Side-chain replacements in a minibinder directed at an Alkalimarinus YqcC family protein

The target was a YqcC family protein from Alkalimarinus.

Target sequence: MHSDVADLLLEIELELRRLALWSEEPVSQAQLMSKEPFCIDTMSFPEWTQFVFIPRLKMIIEHKAELPKTSGIAPMAEEYFKGTNINGEAFILSFKKFDQLISRS

Starting minibinder sequence: SELIKEIAQHFGGQEKDVDYVERLKKEGGKNPKLKRAVYLLDKMEEVGLKDRKKLKKLMSEFTKVAIKFVVEEHRKKKRQ

The two are predicted to dock like this:
């Protein structure tokens, strides 16, 4: 399971880069300390993915820690692309795969 | 509680997400747009951790409703 998660994290990063949504600028500690779901008040969903989601899961994998038992992140990915002209279907699919993999446990 | 922690994992599993679920449980009934989310929380508490198949279905629906609300409220705030 940990290796499958690592593959999905790479897939998600590659999709962010393909969509030109991978940021070259860091986020601040204040942004990371948001008290809202997905840090919605301080960063976009792609930024949350890049600076919160991916690093946290990489740490879990690296330390062989326990993965989350359930996940429902894909709906947030879907909401981000509404009203845009960006085709986020592959990026959204990667989160659907993640949610299904984690929630099967 | 362990149930609230599992519900928070659906949002990415951070400690602040536990606080959000607790705020929603306490105050969500005051908002008509959150009526279904609060109902689903109550149903999940009824089921508990005993029926994990039913719990996962309820969590999935709850997360979709909660995300929709959070996104809409954020968009409303930006328009102001």
């Amino acid at each position: 399971m940990h290796s499958d998660v690592a593959d999905l994290l790479l897939e998600i990063e590659l999709e962010l880069r393909r969509l030109a949504l991978w940021s070259e600028e860091p986020v601040s500690q204040a942004q990371l300390m948001s008290k809202e779901p997905f840090c919605i008040d301080t960063m976009s969903f792609p930024e949350w993915t890049q600076f919160v989601f991916i690093p946290r899961l990489k740490m879990i994998i690296e330390h062989k820690a326990e993965l989350p038992k359930t996940s429902g992140i894909a709906p947030m990915a879907e909401e981000y692309f509404k009203g845009t002209n960006i085709n986020g279907e592959a990026f959204i699919l990667s989160f659907k795969k993640f949610d299904q993999l984690i929630s099967r446990s | 509680s362990e149930l609230i922690k599992e519900i928070a994992q659906h949002f990415g599993g951070q400690e602040k997400d536990v606080d959000y679920v607790e705020r929603l449980k306490k105050e969500g009934g005051k908002n008509p747009k959150l009526k279904r989310a609060v109902y689903l929380l109550d149903k999940m508490e009824e089921v508990g951790l005993k029926d994990r198949k039913k719990l996962k279905k309820l969590m999935s629906e709850f997360t979709k409703v909660a995300i929709k609300f959070v996104v809409e409220e954020h968009r409303k705030k930006k328009r102001q």

All structures and changes in binding described here were computed, not measured.

The I67Y replacement was expected to weaken binding, and the starting design remained the parent sequence. Ile67, in binder helix 4, had rested against target Phe38, Pro75 and Met76. Tyrosine exchanged Pro75 for target Glu79, and although the binder gained contacts with target Pro37 and Asp41, its Val71 lost target Met76. The ring may have been too bulky for this largely nonpolar patch.

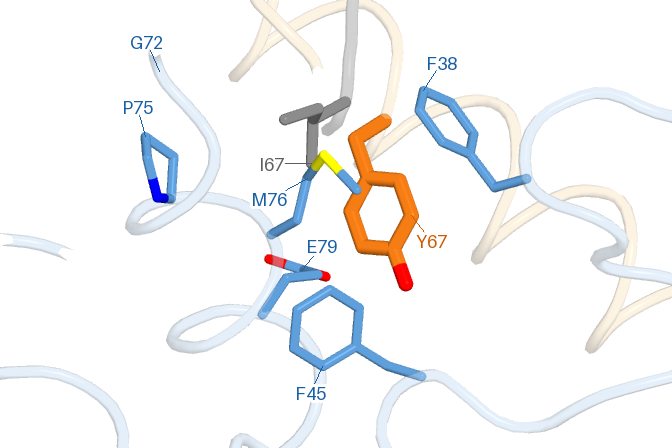
The I67Y site, with the old side chain in gray, the new one in orange, and target residues including Phe38, Pro75, Met76 and Glu79 in blue. Dashes in these pictures mark polar contacts in a single prediction; the text goes by what most predictions agree on, which may be fewer bonds.

The predicted outcome for Q9T, R23Y and V71I together was a loss relative to the parent sequence. In binder helix 1, Thr9 lacked the hydrogen bond from Gln9 to the backbone of target Lys69, and in helix 2, Tyr23 gave up the salt bridge from Arg23 to target Glu36. Binder Ile71 kept the partners of valine. The lost polar interactions were a plausible cause, and the variant was discarded.

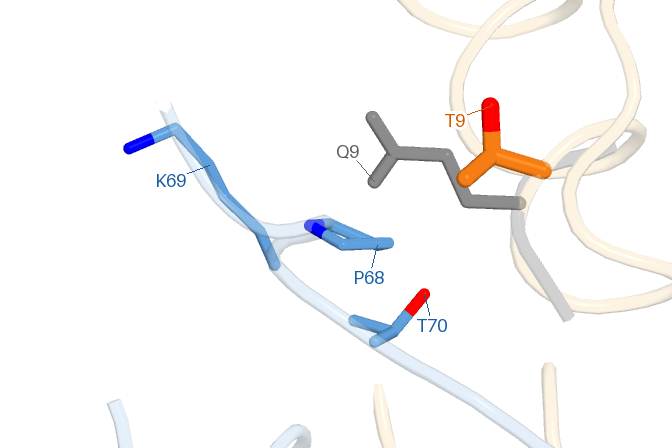
The Q9T replacement beside target Pro68, Lys69 and Thr70.

In the calculations, H10Y with Q14Y weakened binding, and neither was kept. Binder His10 had lain along the target loop from Thr70 to Gly72. Tyrosine stayed there but lost the hydrogen bond to the backbone of target Ser71. Tyr14, in a binder loop, gained packing against target Arg56 and Pro68, which apparently did not compensate.

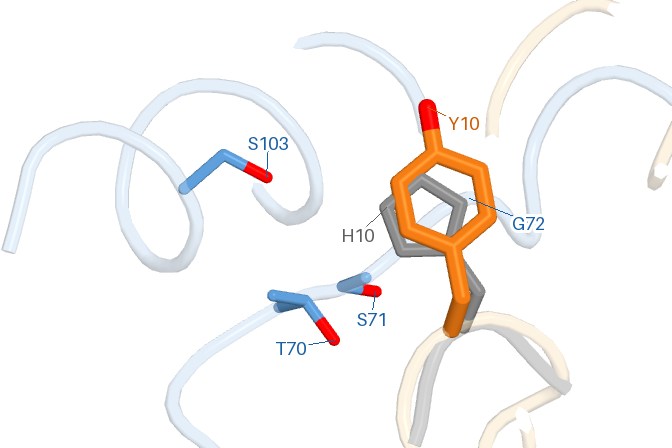
The H10Y replacement with target Thr70, Ser71, Gly72 and Ser103.

The variant carrying Q14L, K16A and D17L was predicted to associate about as readily as the parent sequence, which was retained. Ala16 and Leu17 in binder helix 2 settled against target Pro37, and binder Phe11 reached target Leu57, Ile60 and Pro68. However, binder Leu14 found no lasting partner, Gln9 released target Pro68 and Lys69, and binder His10 no longer packed against target Ser71. Gains and losses seemed to cancel.

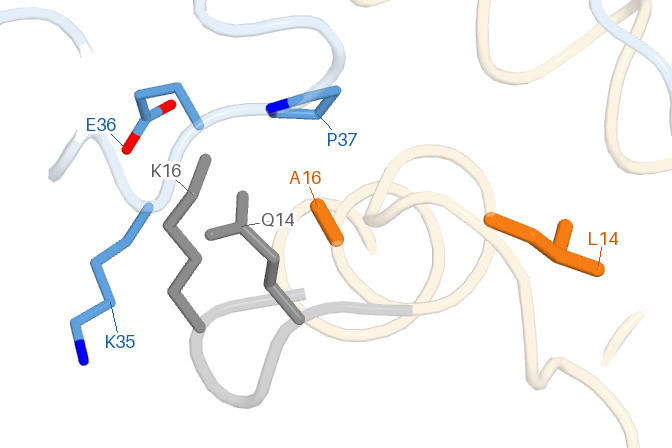
The K16A and Q14L replacements with target Lys35, Glu36 and Pro37, with the old binder superimposed on the new pose.

G12S was expected to strengthen binding and entered the parent sequence. Gly12, in binder helix 1, had formed a backbone hydrogen bond with target Arg56, whereas serine lay against target Phe38. Binder Phe11 gained target Pro37, while binder Gln9 and Met59 lost contacts with target Lys69 and Thr70, respectively. A small side chain may have favored a closer fit to the target loop bearing Pro37 and Phe38.

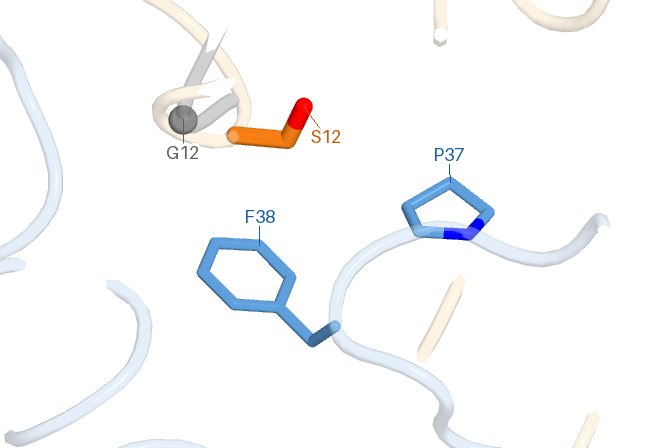
The G12S replacement near target Pro37 and Phe38, with the old binder superimposed on the new pose.

For E6D with V70A, the computed outcome was a loss in binding, and the pair was dropped. Binder position 6 only grazed target Thr70 with either acidic side chain. Val70 in binder helix 4 had packed against target Ile40, which alanine scarcely reached. Reduced hydrophobic contact was the likelier explanation, although the replacements were not separated.

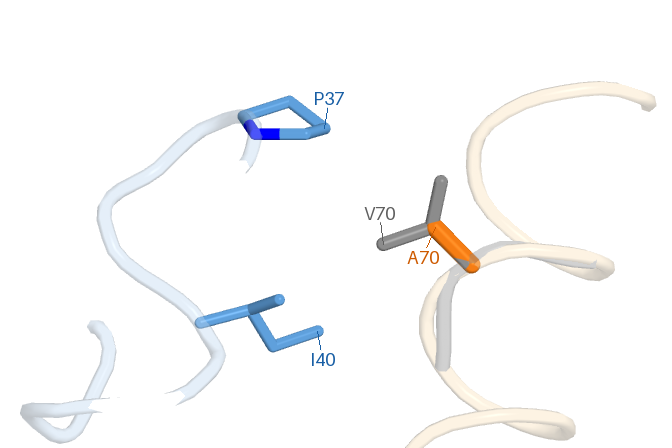
The V70A replacement beside target Pro37 and Ile40.

Together, F11T, K56F and V71D were predicted to weaken binding greatly and were not retained. No reliable bound arrangement emerged. In the parent sequence, Phe11 had contacted target Pro37, binder Lys56 had hydrogen-bonded to the backbone of target Ser103, and binder Val71 had met target Met76 and Glu79. Losing the aromatic contact or placing a carboxylate near Glu79 could each have contributed.

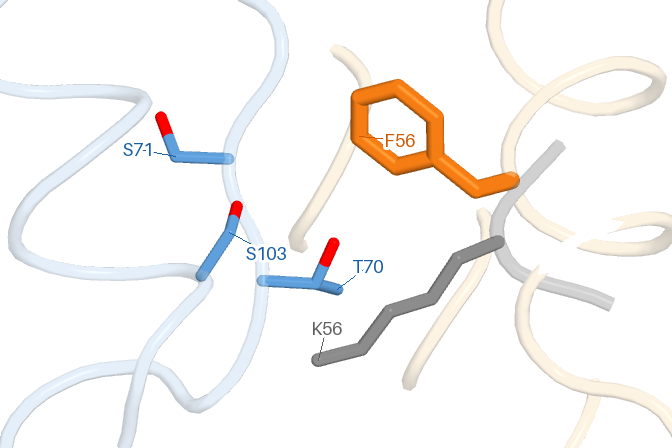
The K56F replacement with target Thr70, Ser71 and Ser103.

The Q14R, K16L and V71A variant was modelled as associating far less readily than the parent sequence and was set aside. Binder positions 14 and 16 had little or no target contact before or after, and Ala71 still met target Met76 and Glu79. Binder Lys64 lost target Pro75, while binder Arg75 gained a salt bridge to target Glu79. These modest changes did not explain so large a loss.

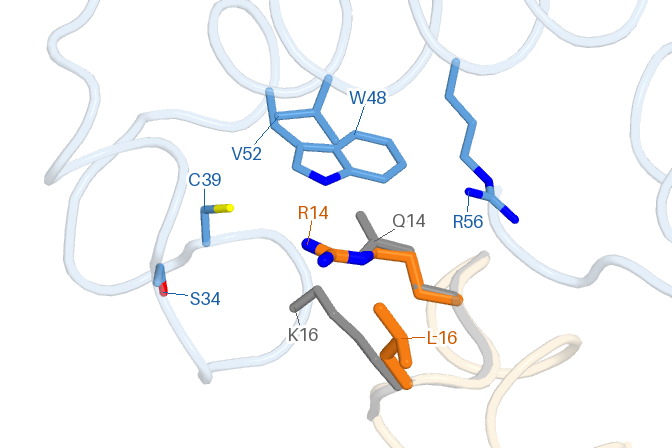
The Q14R and K16L replacements with target Ser34, Cys39, Trp48, Val52 and Arg56.

T63N, I67V and V70L, all in binder helix 4, were expected to strengthen binding and were carried forward. Asn63 hydrogen-bonded to the backbone of target Gly72, where threonine had only packed. The smaller Val67 kept target Pro75 and Met76 and exchanged Phe38 for Glu79, while the longer Leu70 spanned target Ile40 and Pro37. Binder Phe11 and Asp17 also gained packing with target Phe38 and Pro37, respectively. Redistributing bulk along the helix may have improved the fit, but no single replacement could be credited.

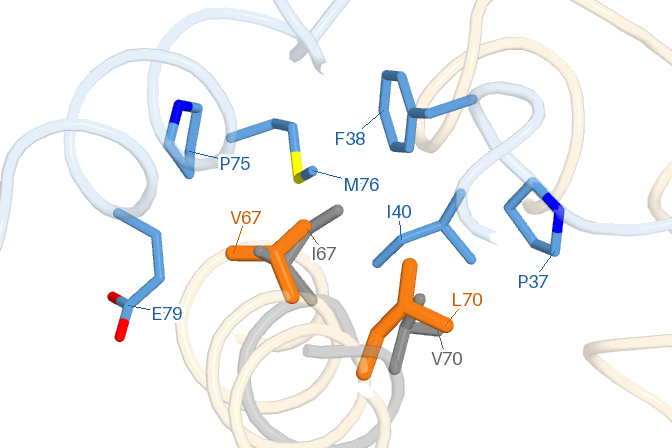
The I67V and V70L replacements among target Pro37, Phe38, Ile40, Pro75, Met76 and Glu79.

The predicted outcome for D17N with R75P was a large loss against the new parent sequence, which stayed in place. Binder Asp17 had rested on target Pro37, and binder Arg75 had only skirted target Glu79, Tyr80 and Lys82. The variant could not be positioned with confidence. Proline lacks a backbone amide hydrogen and may have distorted helix 4, although an effect of D17N was not excluded.

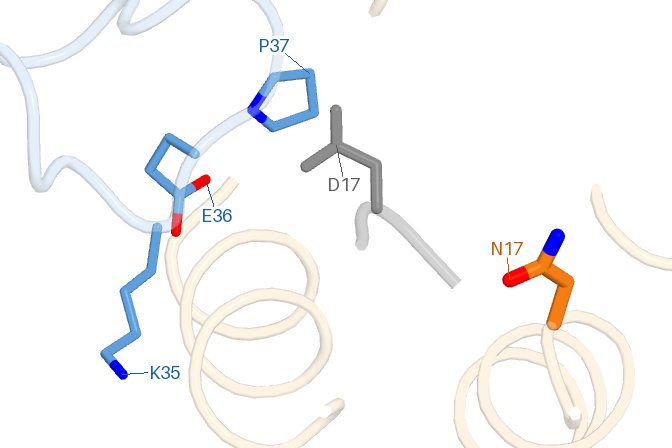
The D17N replacement near target Lys35, Glu36 and Pro37, with the variant superimposed on the earlier pose.

In the calculations, L70N alone greatly weakened binding and was rejected. Binder Leu70 had covered target Pro37 and Ile40, and with asparagine no dependable complex was obtained. Because the two side chains are similar in size, the result suggested that this site needed a nonpolar surface and offered an amide little in return for shedding water.

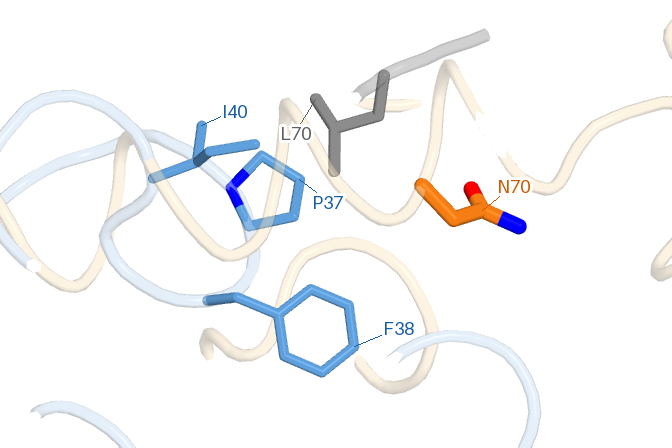
The L70N replacement near target Pro37, Phe38 and Ile40, with the variant superimposed on the earlier pose.

The variant combining R23H, V67F and V71W was predicted to associate much less readily and was not kept. Its placement on the target was uncertain. Histidine was unlikely to preserve the salt bridge from binder Arg23 to target Glu36, and large rings at binder positions 67 and 71 may have crowded target Met76 and Glu79, against which both valines had fitted.

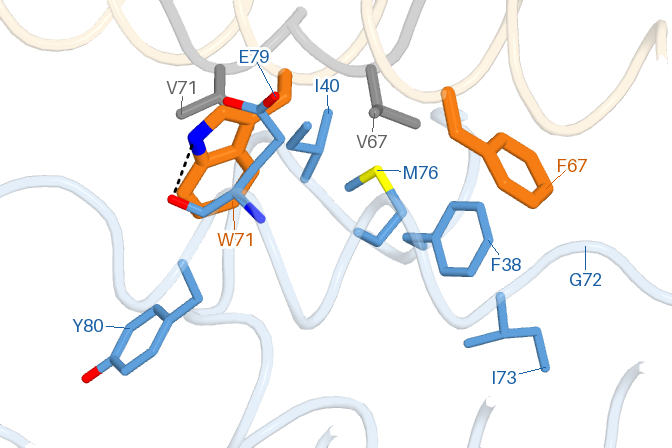
The V67F and V71W replacements amid target residues including Phe38, Met76, Glu79 and Tyr80.

R23H, L70K and H74L were expected to weaken binding sharply, leaving the parent sequence unchanged. No well-defined complex was found. The replacements removed the arginine paired with target Glu36, put a charge where leucine had covered target Pro37 and Ile40, and eliminated the side chain through which binder His74 had hydrogen-bonded to the target Ile40 backbone. A penalty for lysine would agree with L70N, but it was not isolated.

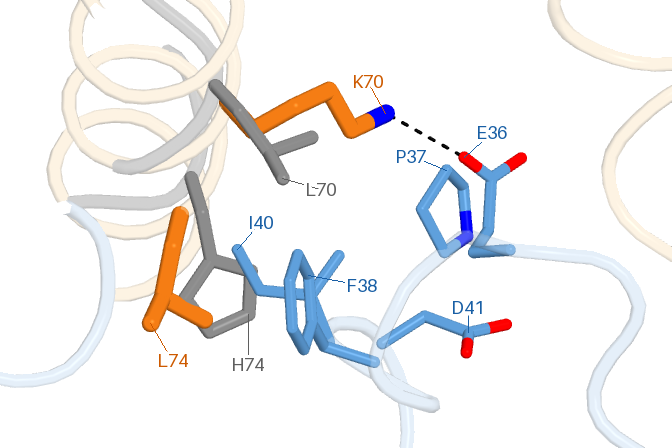
The L70K and H74L replacements with target Glu36, Pro37, Phe38, Ile40 and Asp41.

For Y20M with V71A, the computed outcome was a large loss, and both were discarded. Met20 in binder helix 2 contacted target Pro37 as tyrosine had, while binder Ala71 kept target Glu79 but lost Met76. Both variants containing V71A fared very poorly, suggesting that alanine was too small there, although each carried other replacements.

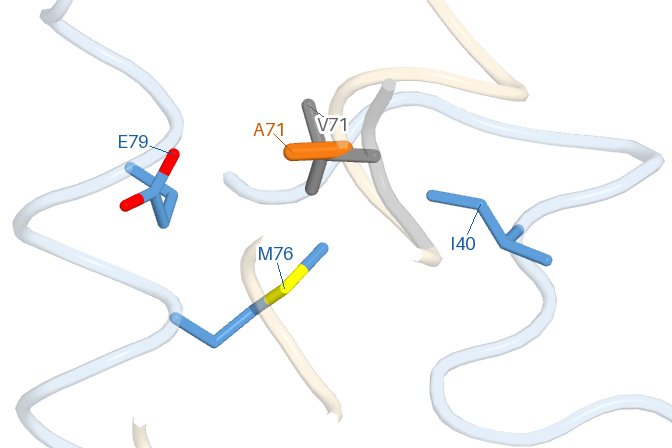
The V71A replacement beside target Ile40, Met76 and Glu79.

F11P with V67I was predicted to weaken binding greatly and was not adopted. Binder Phe11 had lain against target Pro37 and Phe38, and binder Val67 against target Pro75, Met76 and Glu79, but the variant had no trustworthy bound structure. Since earlier parents had accommodated Ile67, suspicion fell mainly on proline, which removed the aromatic ring and could have disturbed helix 1.

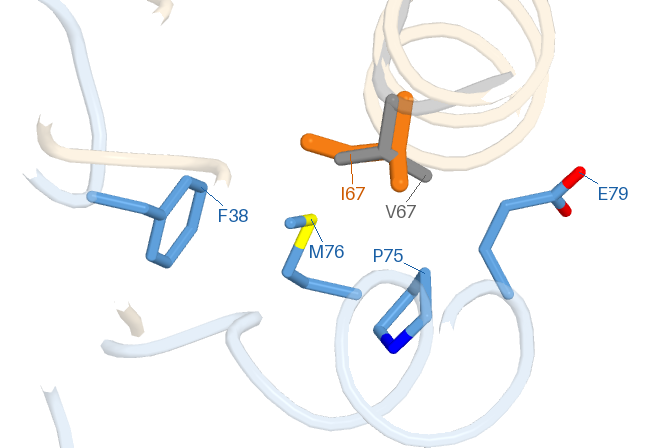
The V67I replacement near target Phe38, Pro75, Met76 and Glu79, with the variant superimposed on the earlier pose.

The I4K and Q14N variant was modelled as associating more readily and became the parent sequence. Position 4 in binder helix 1 had no persistent target contact with either side chain. In the binder loop, Gln14 had brushed target Val52 and Arg56, and asparagine brushed only Arg56. The contacts did not account for the gain.

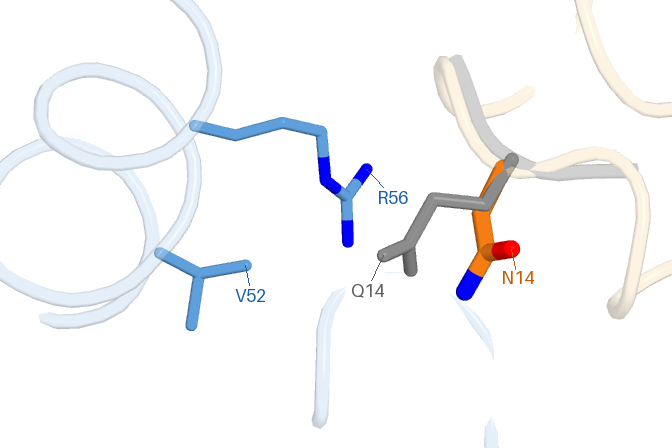
The Q14N replacement with target Val52 and Arg56.

E6V was expected to leave binding essentially unchanged, so the parent sequence was kept. Valine, like glutamate, made only marginal contact with target Thr70, consistent with a peripheral position in binder helix 1. New packing between binder His74 and target Asp41 brought no evident benefit.

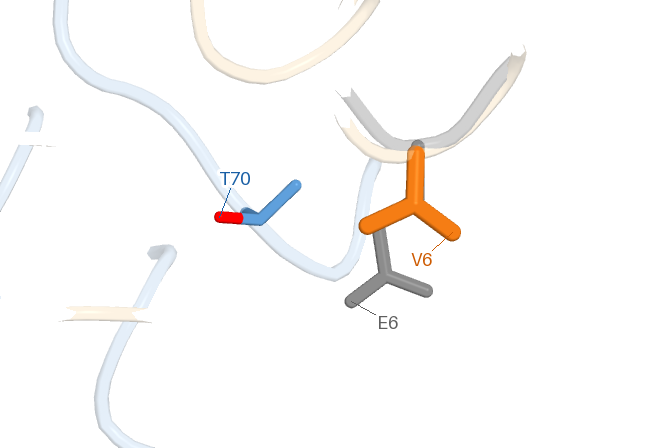
The E6V replacement beside target Thr70.

The predicted outcome for E6V, K56L and F69Y together was a gain, and all were retained. Binder Val6 remained peripheral, and Tyr69 in helix 4, like phenylalanine, had no stable target contact. Binder Leu56 lost the lysine's hydrogen bond to the backbone of target Ser103, but binder Arg52 now bonded to the backbones of target Lys69 and Ser103. Removing a nearby positive charge may have let the arginine move in. As E6V alone had been neutral, the gain probably involved K56L, F69Y or both.

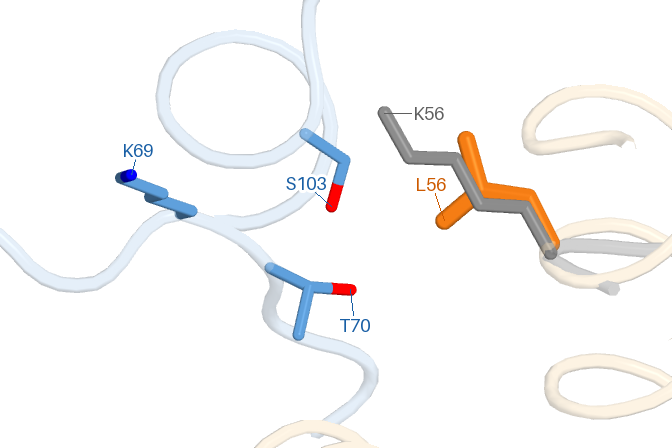
The K56L replacement with target Lys69, Thr70 and Ser103.

This variant was the best overall, carrying I4K, E6V, G12S, Q14N, K56L, T63N, I67V, F69Y and V70L. Its interface was modelled with confidence, and it was predicted to bind far better than the starting design.

Final sequence: SELKKVIAQHFSGNEKDVDYVERLKKEGGKNPKLKRAVYLLDKMEEVGLKDRKKLLKLMSEFNKVAVKYLVEEHRKKKRQ

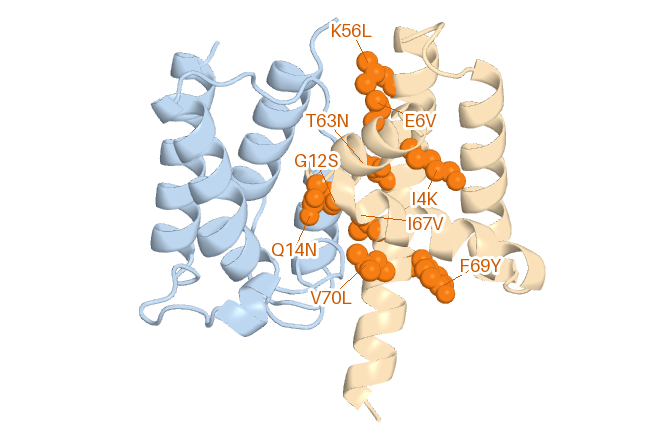
The whole final complex, with the target in pale blue, the binder in pale orange and side chains differing from the start as orange spheres.

Taken together, the predictions favored nonpolar cover for target Pro37, Phe38 and Ile40, supplied by binder Phe11, Tyr20 and Leu70, with a small serine at position 12. Single replacements supported serine over glycine at 12 and leucine over asparagine at 70. Against the target helix bearing Pro75, Met76 and Glu79, compact valines at binder positions 67 and 71 fared best, although this evidence came mostly from combined replacements.

Around these patches, the favored design offered hydrogen bonds from binder His10, Arg52 and Asn63 to the target loop from Lys69 to Gly72, with Arg52 also reaching target Ser103. It paired binder Arg23 with target Glu36, and binder His74 with the backbone of target Ile40. The predictions argued against aromatic bulk at binder position 67, a very small or polar residue at 70, alanine, aspartate or tryptophan at 71, proline within the contacting helices, and replacement of His10 or Arg23.